The target is the UPF0102 protein DD434_12625 from Bacteroidota.

Target sequence: MDTNVDFGQKGEKLALDYLIEKKYLILETNYRSGKNEVDIIAKNSGEIVFVEVKTRSTDIFCEPESAVTKEKQRAIIKVANSYILKNNINEEARFDIIAIIRNESETKINHIINAFSPMPY

Starting minibinder sequence: MSEAEKERKLERELLEEFKKILRELLIEAAGGDEEAAKKIPKDDPFLYMELRRRAFRIARRIVAQ

Structure prediction before any mutation:
């Protein structure tokens, strides 16, 4: 079967499967609040975890670990605030990045736990 | 100490730690300017989320005692 799989969608599926294997409880995928979106909301070890997935085919032209802009971090924090208030969440919040490099020769998953805090100033 | 007394002590400790954290955070957000700190909106989502984060850390420390 010949399919054109969206590169970003396949990366998000890999991240989701990775978290499930690590025993995270998945609560939401592609959750939106207003104009802001977070890729995955999950629970693990008494924490509620907001995950942004960044997928690349290569890191030849990019610096490693510089995966999510301050603007996107702030957008994710706004979504987290809204979700927490709406759902009366009483667990501590954690903000993670899953960086995926995926090409014909490798798939590499880098899970950056506590990648940023609500006021990174 | 009775369970009720333990609960009241925990509540007082948490309240005092929260007051300290809020004051420190507002001053930090204002760049050390205490007058500007008084003007920061209390419904700022970034302030709320950071206060929440610090409150969880303090509560864990006190309960572990």

All structures and binding outcomes here are computed predictions, not measurements.

## Design 1: positions 49 and 56

Relative to the starting binder, leucine in place of Met49 and aspartate in place of Phe56 make the predicted interaction far weaker. Both positions lie on the binder's third helix. Met49 nestles among the target's Ile77, Ala80, Asn81, Ile84, Phe95 and Pro118, while Phe56 rests against the target's Asn90, Glu91 and Glu92.

The variant cannot be placed reliably, so its contacts are unknown. Branched leucine may fit the largely hydrophobic pocket poorly, and aspartate may be repelled by the glutamates. The starting binder remains the baseline, the best design so far, on which the next swaps are made.

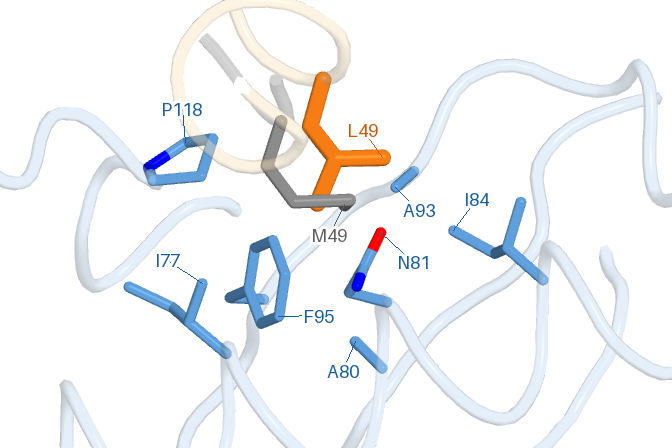
Leucine (new, orange) in place of Met49 (old, gray), with target residues in blue, including Ile77, Ile84 and Phe95. Throughout, dashed lines are the polar contacts of just the one model drawn; the text follows the consensus of the predictions, so the two can differ.

## Design 2: positions 42 and 47

Swapped into the baseline, glutamate in place of Lys42 and tyrosine in place of Leu47 boost predicted binding. On the second helix, Lys42 has no stable contact, and Glu42 only grazes the target's Leu85. On the third, Tyr47 gives up leucine's faint contact with the target's Met119.

These changes explain little, and the gain may arise elsewhere. The binder's Leu15 and Phe18 now meet the target's Asn90, and the backbone of its Pro41 hydrogen-bonds to the target's Asn81, although its Met49 loses contact with the target's Ile77 and Ala80. Both swaps enter the baseline.

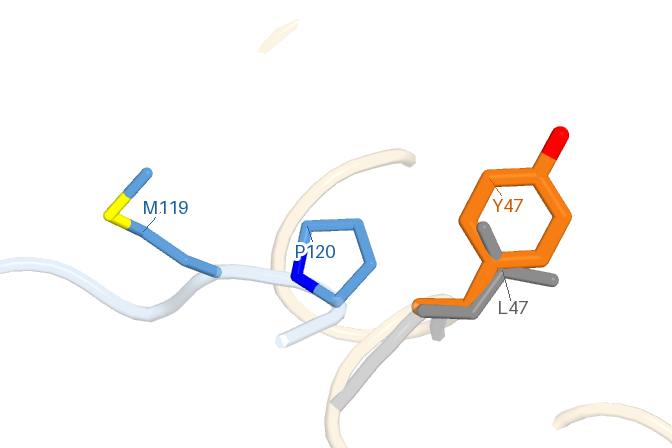
Tyrosine in place of Leu47, with the target's Met119 and Pro120.

## Design 3: positions 53 and 56

Computationally, the binder carrying tyrosine in place of Arg53 and lysine in place of Phe56 binds far less favorably than the baseline. Before the swaps, Arg53 leans on the target's Pro118, and Phe56 on the target's Glu91 and Glu92. Afterward, no dependable binding mode emerges. Lysine might seem suited to glutamates, but this spot may need a flat ring more than an opposite charge. The rigid tyrosine could also be responsible. Neither swap is kept.

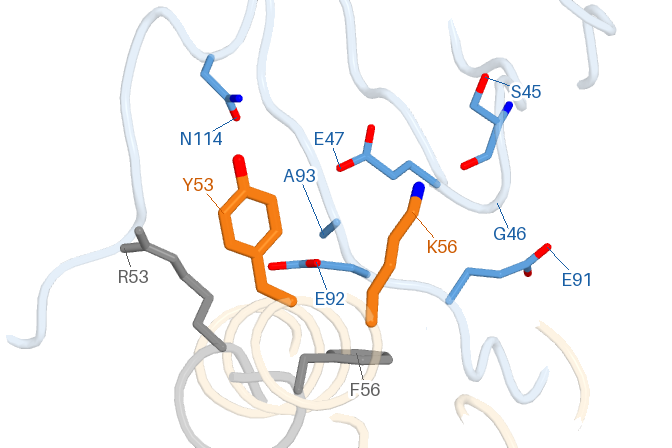
Tyrosine in place of Arg53 and lysine in place of Phe56, overlaid on the baseline pose near the target's Glu91, Glu92 and Ala93.

## Design 4: positions 45 and 56

The predicted consequence of aspartate in place of Pro45 and methionine in place of Phe56 is greatly weakened binding. Pro45, early in the third helix, sits against the target's Asn81 in the baseline, while the variant's position is uncertain. Methionine keeps position 56 hydrophobic but lacks the ring, and aspartate adds charge and loosens a constrained backbone. Either could matter, and the baseline stands.

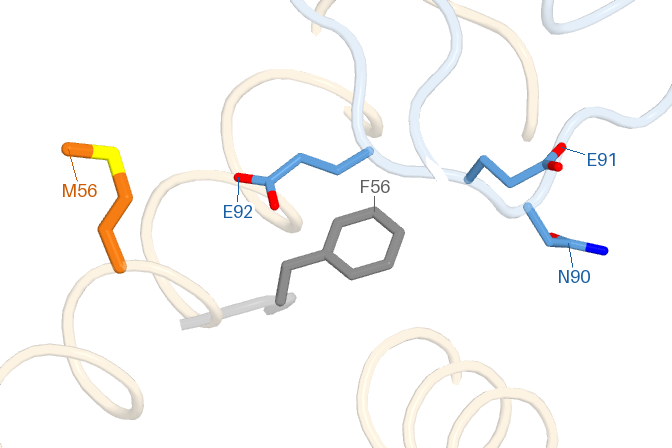
Methionine in place of Phe56, overlaid on the baseline pose beside the target's Asn90, Glu91 and Glu92.

## Design 5: positions 15 and 19

In terms of predicted binding, asparagine in place of Leu15 with histidine in place of Lys19 is an improvement over the baseline. Both first-helix positions face the target's loop residue Asn90. Lys19 only brushes it, whereas His19 forms a hydrogen bond. Asn15 touches it more lightly than leucine does, and the binder's Phe18 no longer rests on it. The binder's Met49 also regains the target's Ile77.

A hydrogen-bonding partner plausibly suits the target's polar amide better than hydrophobic neighbors do, though the swaps are not tested separately. Both are carried forward.

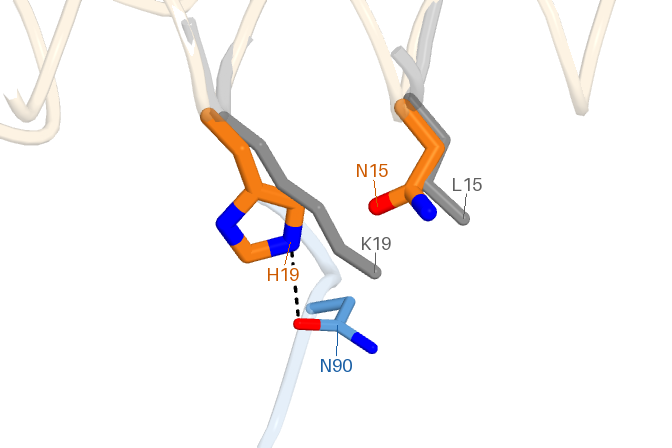
Asparagine in place of Leu15 and histidine in place of Lys19, with the target's Asn90.

## Design 6: positions 15 and 49

Relative to the baseline, alanine in place of Asn15 and phenylalanine in place of Met49 make the modelled interaction much weaker. No trustworthy complex results. Asn15 has little contact to lose, so suspicion falls on position 49, where a rigid ring may not follow flexible methionine in among the target's Ile77, Ile84 and Phe95. Both swaps are dropped.

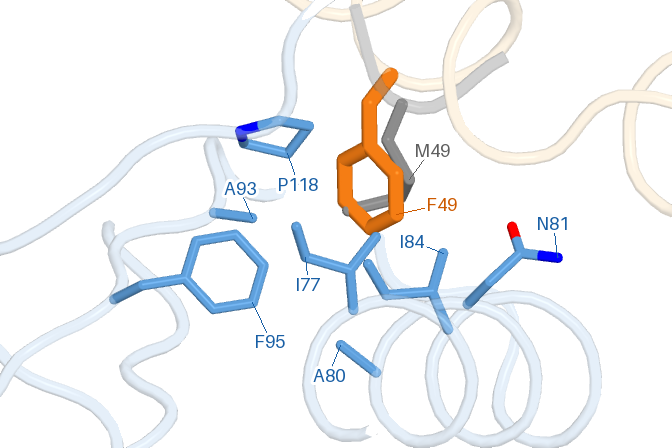
Phenylalanine in place of Met49, with the target's Ile77, Ile84, Phe95 and Pro118.

## Design 7: positions 19 and 46

Introduced into the baseline, phenylalanine in place of His19 and tyrosine in place of Phe46 impair predicted binding. Phe19 still lies against the target's Asn90 but cannot make histidine's hydrogen bond. On the third helix, Tyr46 keeps phenylalanine's contacts with the target's Arg74, Ile77 and Lys78. The missing hydrogen bond is the likelier cause, although the added hydroxyl may have a cost too. The baseline is unchanged.

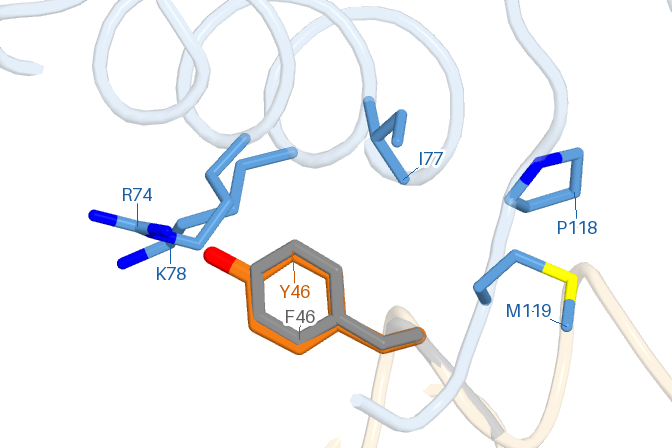
Tyrosine in place of Phe46, with the target's Arg74, Ile77 and Lys78.

## Design 8: positions 50 and 56

The binder carrying valine in place of Glu50 and histidine in place of Phe56 is computed to bind far less well than the baseline. Glu50 only skims the target's Pro118 and Met119 beforehand, and the variant has no reliable placement. Histidine's smaller, more polar ring may cover the target's Glu91 and Glu92 poorly, and valine may destabilize the helix. Neither swap is retained.

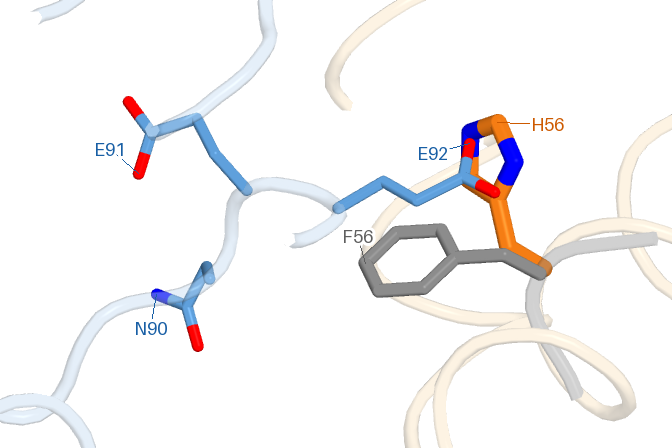
Histidine in place of Phe56, overlaid on the baseline pose near the target's Asn90, Glu91 and Glu92.

## Design 9: positions 52 and 56

With glutamate in place of Arg52 and tyrosine in place of Phe56, the expected consequence is sharply weakened binding. From the third helix, Arg52 lies along the target's Ile84 and hydrogen-bonds to the backbone of its Ile89 and Glu91. Glutamate cannot donate such bonds to backbone carbonyls, which may explain why no clear binding mode remains. Tyrosine's share of the loss is unknown. The baseline stays.

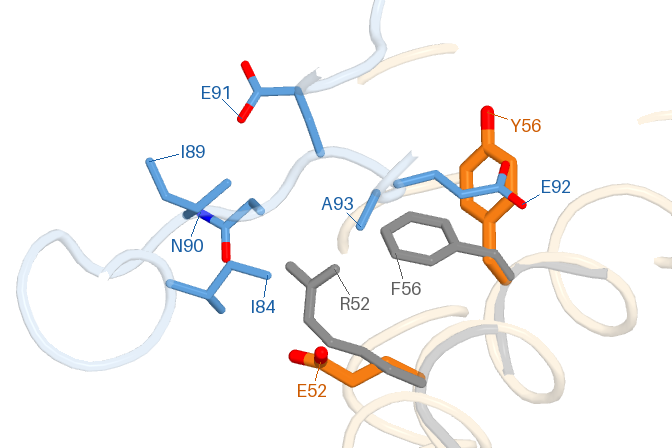
Glutamate in place of Arg52 and tyrosine in place of Phe56, overlaid on the baseline pose with the target's Ile84, Ile89, Glu91 and Glu92.

## Design 10: positions 46 and 52

For predicted binding, tyrosine in place of both Phe46 and Arg52 is a large step backward from the baseline. The new contacts cannot be assigned. Since Tyr46 keeps its contacts in design 7, position 52 is the main suspect: tyrosine probably cannot reproduce arginine's hydrogen bonds to the target's loop backbone. Both swaps are discarded.

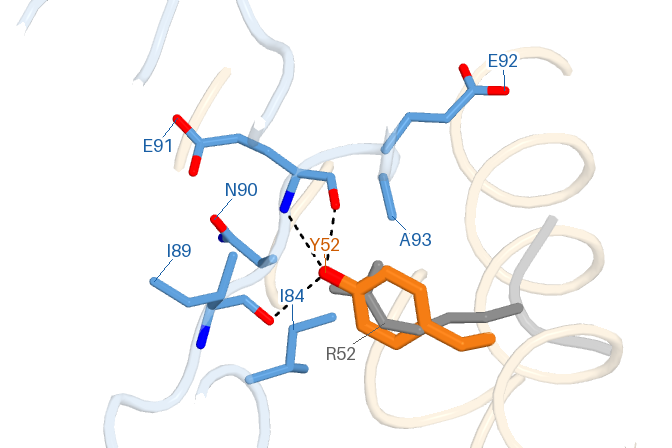
Tyrosine in place of Arg52, with the target's Ile84, Ile89 and Glu91.

## Design 11: positions 41 and 46

Compared with the baseline, serine in place of Pro41 and aspartate in place of Phe46 make the predicted interaction weaker. Ser41 preserves proline's backbone hydrogen bond to the target's Asn81 and its contact with the target's Leu85. Asp46 forms a salt bridge with the target's Arg74 but no longer reaches the neighboring Ile77 and Lys78. The charge pair apparently does not repay the loss of the ring's nonpolar packing. Neither swap is kept.

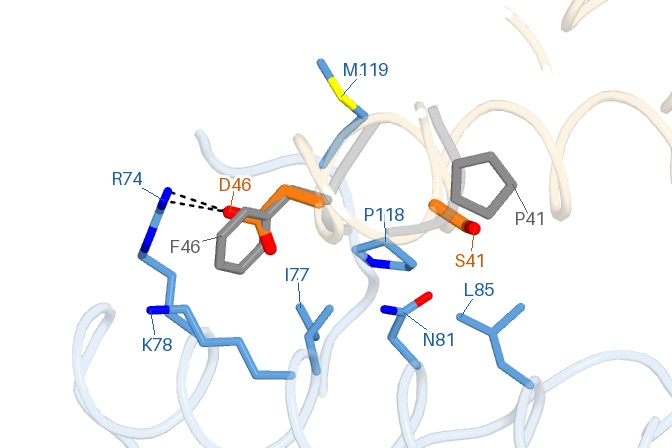
Serine in place of Pro41 and aspartate in place of Phe46, with the target's Arg74, Ile77, Lys78, Asn81 and Leu85.

## Design 12: positions 42 and 56

Swapped into the baseline, aspartate in place of Glu42 and alanine in place of Phe56 severely impair modelled binding. The binder no longer settles convincingly on the target. The swap at 42 is conservative and affects only a glancing contact with the target's Leu85, so removing the ring that covers the target's Glu91 and Glu92 is the more probable cause. The baseline holds.

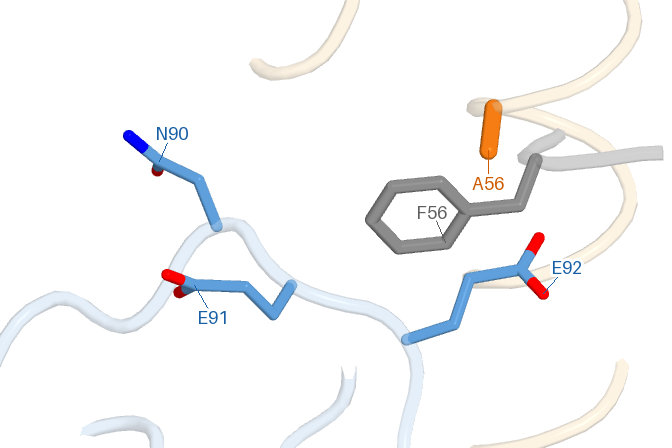
Alanine in place of Phe56, with the target's Asn90, Glu91 and Glu92.

## Design 13: positions 48 and 60

Computationally, the binder with aspartate in place of both Tyr48 and Arg60 binds much less favorably than the baseline. On the baseline's third helix, Tyr48 covers the target's Leu85 and Arg60 forms a salt bridge with the target's Glu92. The variant's arrangement is unresolved, but one aspartate would face a hydrophobic side chain and the other a like charge, so both could hurt. Neither goes forward.

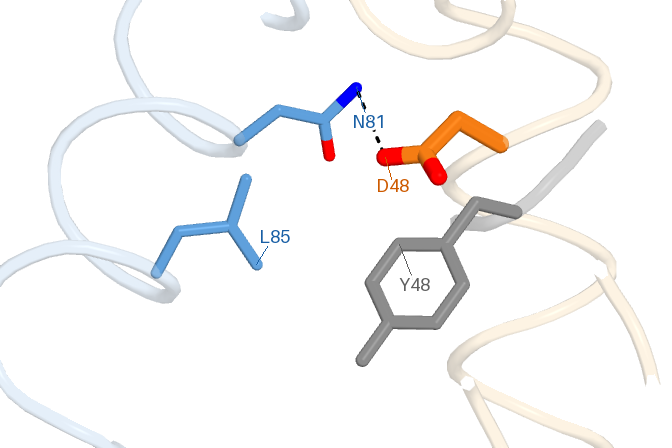
Aspartate in place of Tyr48, with the target's Asn81 and Leu85.

## Design 14: positions 7 and 19

The predicted result of arginine in place of Glu7 and asparagine in place of His19 is weakened binding. Position 7, on the first helix, has no lasting target contact with either side chain. Asn19 only brushes the target's Asn90, without the hydrogen bond, and the binder's Met49 loses the target's Ile77. Asparagine is polar but may lack histidine's reach or geometry. The baseline is retained.

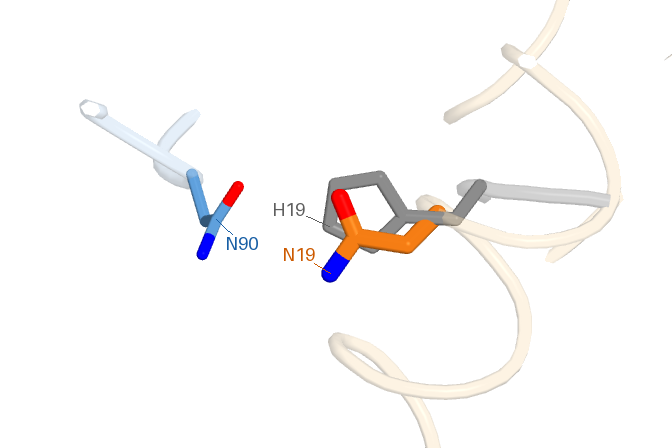
Asparagine in place of His19, with the target's Asn90.

## Design 15: position 53

In terms of predicted binding, glutamine in place of Arg53 improves on the baseline. In this baseline Arg53 only just reaches the target's Pro118, whereas Gln53 settles against it, and the binder's Glu50 gains contact with the target's Pro120. As the only swap, it earns the credit, perhaps because a shorter, neutral side chain fits better beside these prolines. Gln53 joins the baseline.

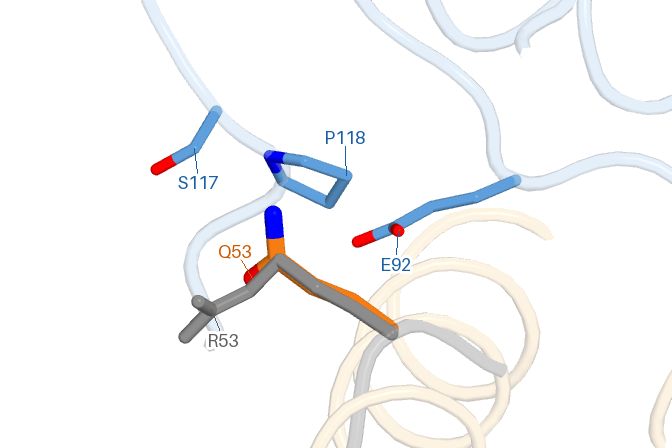
Glutamine in place of Arg53, with the target's Glu92, Ser117 and Pro118.

## Design 16: positions 46 and 52

Relative to the baseline, tryptophan in place of both Phe46 and Arg52 makes the computed interaction far weaker. No credible placement is found. Tryptophan may be too bulky where Phe46 meets the target's Arg74, Ile77 and Lys78, and it is unlikely to match Arg52's hydrogen bonds to the target backbone. Both swaps are dropped.

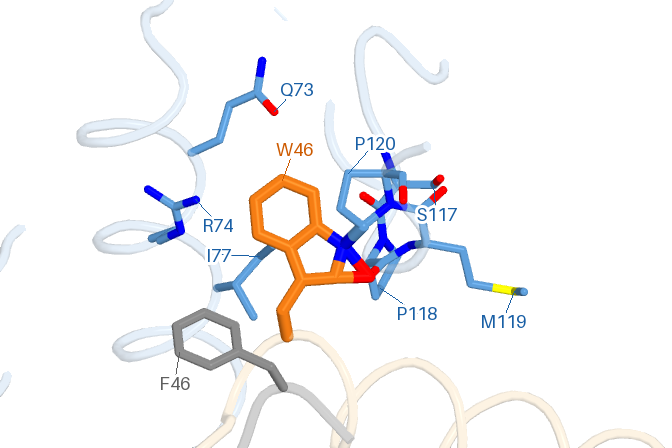
Tryptophan in place of Phe46, with the target's Arg74, Ile77 and Pro118.

## Design 17: position 16

Placed in the baseline, lysine in place of Glu16 leaves predicted binding about the same. Neither side chain at this first-helix position engages the target consistently. The binder's Glu50 loses its contact with the target's Pro120, which suggests that contact contributes little. The baseline keeps Glu16.

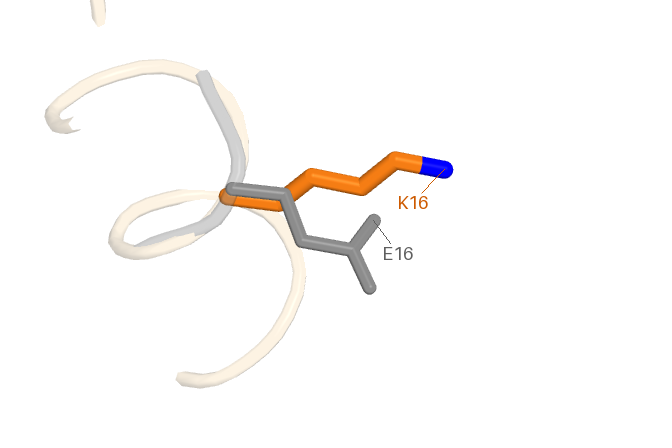
Lysine in place of Glu16, with no target residue near enough to show.

## Design 18: positions 16 and 47

Computationally, the binder carrying lysine in place of Glu16 and leucine in place of Tyr47 binds more favorably than the baseline. Neither position holds a stable target contact before or after, so contacts do not explain the gain. Because Lys16 alone is about neutral, the return to Leu47 appears responsible, at least alongside Lys16. This also casts doubt on tyrosine's contribution in design 2. Both swaps are kept.

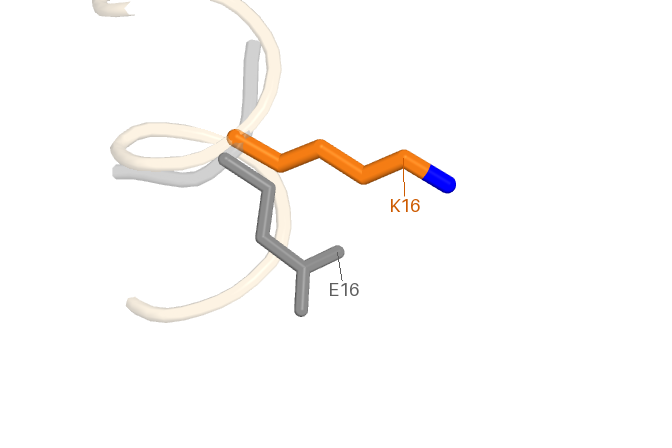
Lysine in place of Glu16, with no target residue within drawing distance.

## The best design

Design 18 is the best overall, with far stronger predicted binding than the starting binder. It differs from the start by Asn15, Lys16, His19, Glu42 and Gln53, and its interface is modelled with confidence.

Final sequence: MSEAEKERKLERELNKEFHKILRELLIEAAGGDEEAAKKIPEDDPFLYMELRQRAFRIARRIVAQ

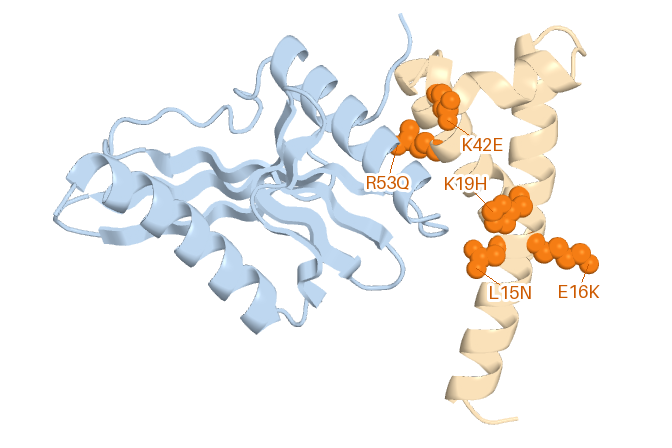
The whole final complex, with the target pale blue, the binder pale orange and side chains that differ from the start as orange spheres.

## What the target wants

The predictions favor an interface carried by the binder's third helix. Phe46 supplies a ring against the target's Arg74, Ile77 and Lys78, and Met49 a flexible hydrophobic chain among the target's Ile77, Asn81, Ile84, Phe95 and Pro118. Arg52 donates hydrogen bonds to the backbone of the target's Ile89 and Glu91, and Phe56 lays a nonpolar ring over the target's Glu91 and Glu92. Every design that replaces Met49, Arg52 or Phe56 fares far worse, though always with a second swap present. The binder's Tyr48 and Arg60, tested only together, also appear worth keeping for their packing on the target's Leu85 and salt bridge to its Glu92.

Around this core, the predictions favor histidine at binder position 19 to hydrogen-bond with the target's Asn90, neutral glutamine at 53 against the target's Pro118, and, alongside Lys16, leucine over tyrosine at 47. Binder position 41 holds the target's Asn81 through its backbone, as either proline or serine.

The predictions argue against trading aromatic packing for charge, even where a salt bridge forms, against rings at binder positions 49 and 52, and against acidic side chains facing the target's loop from Ile89 to Glu92.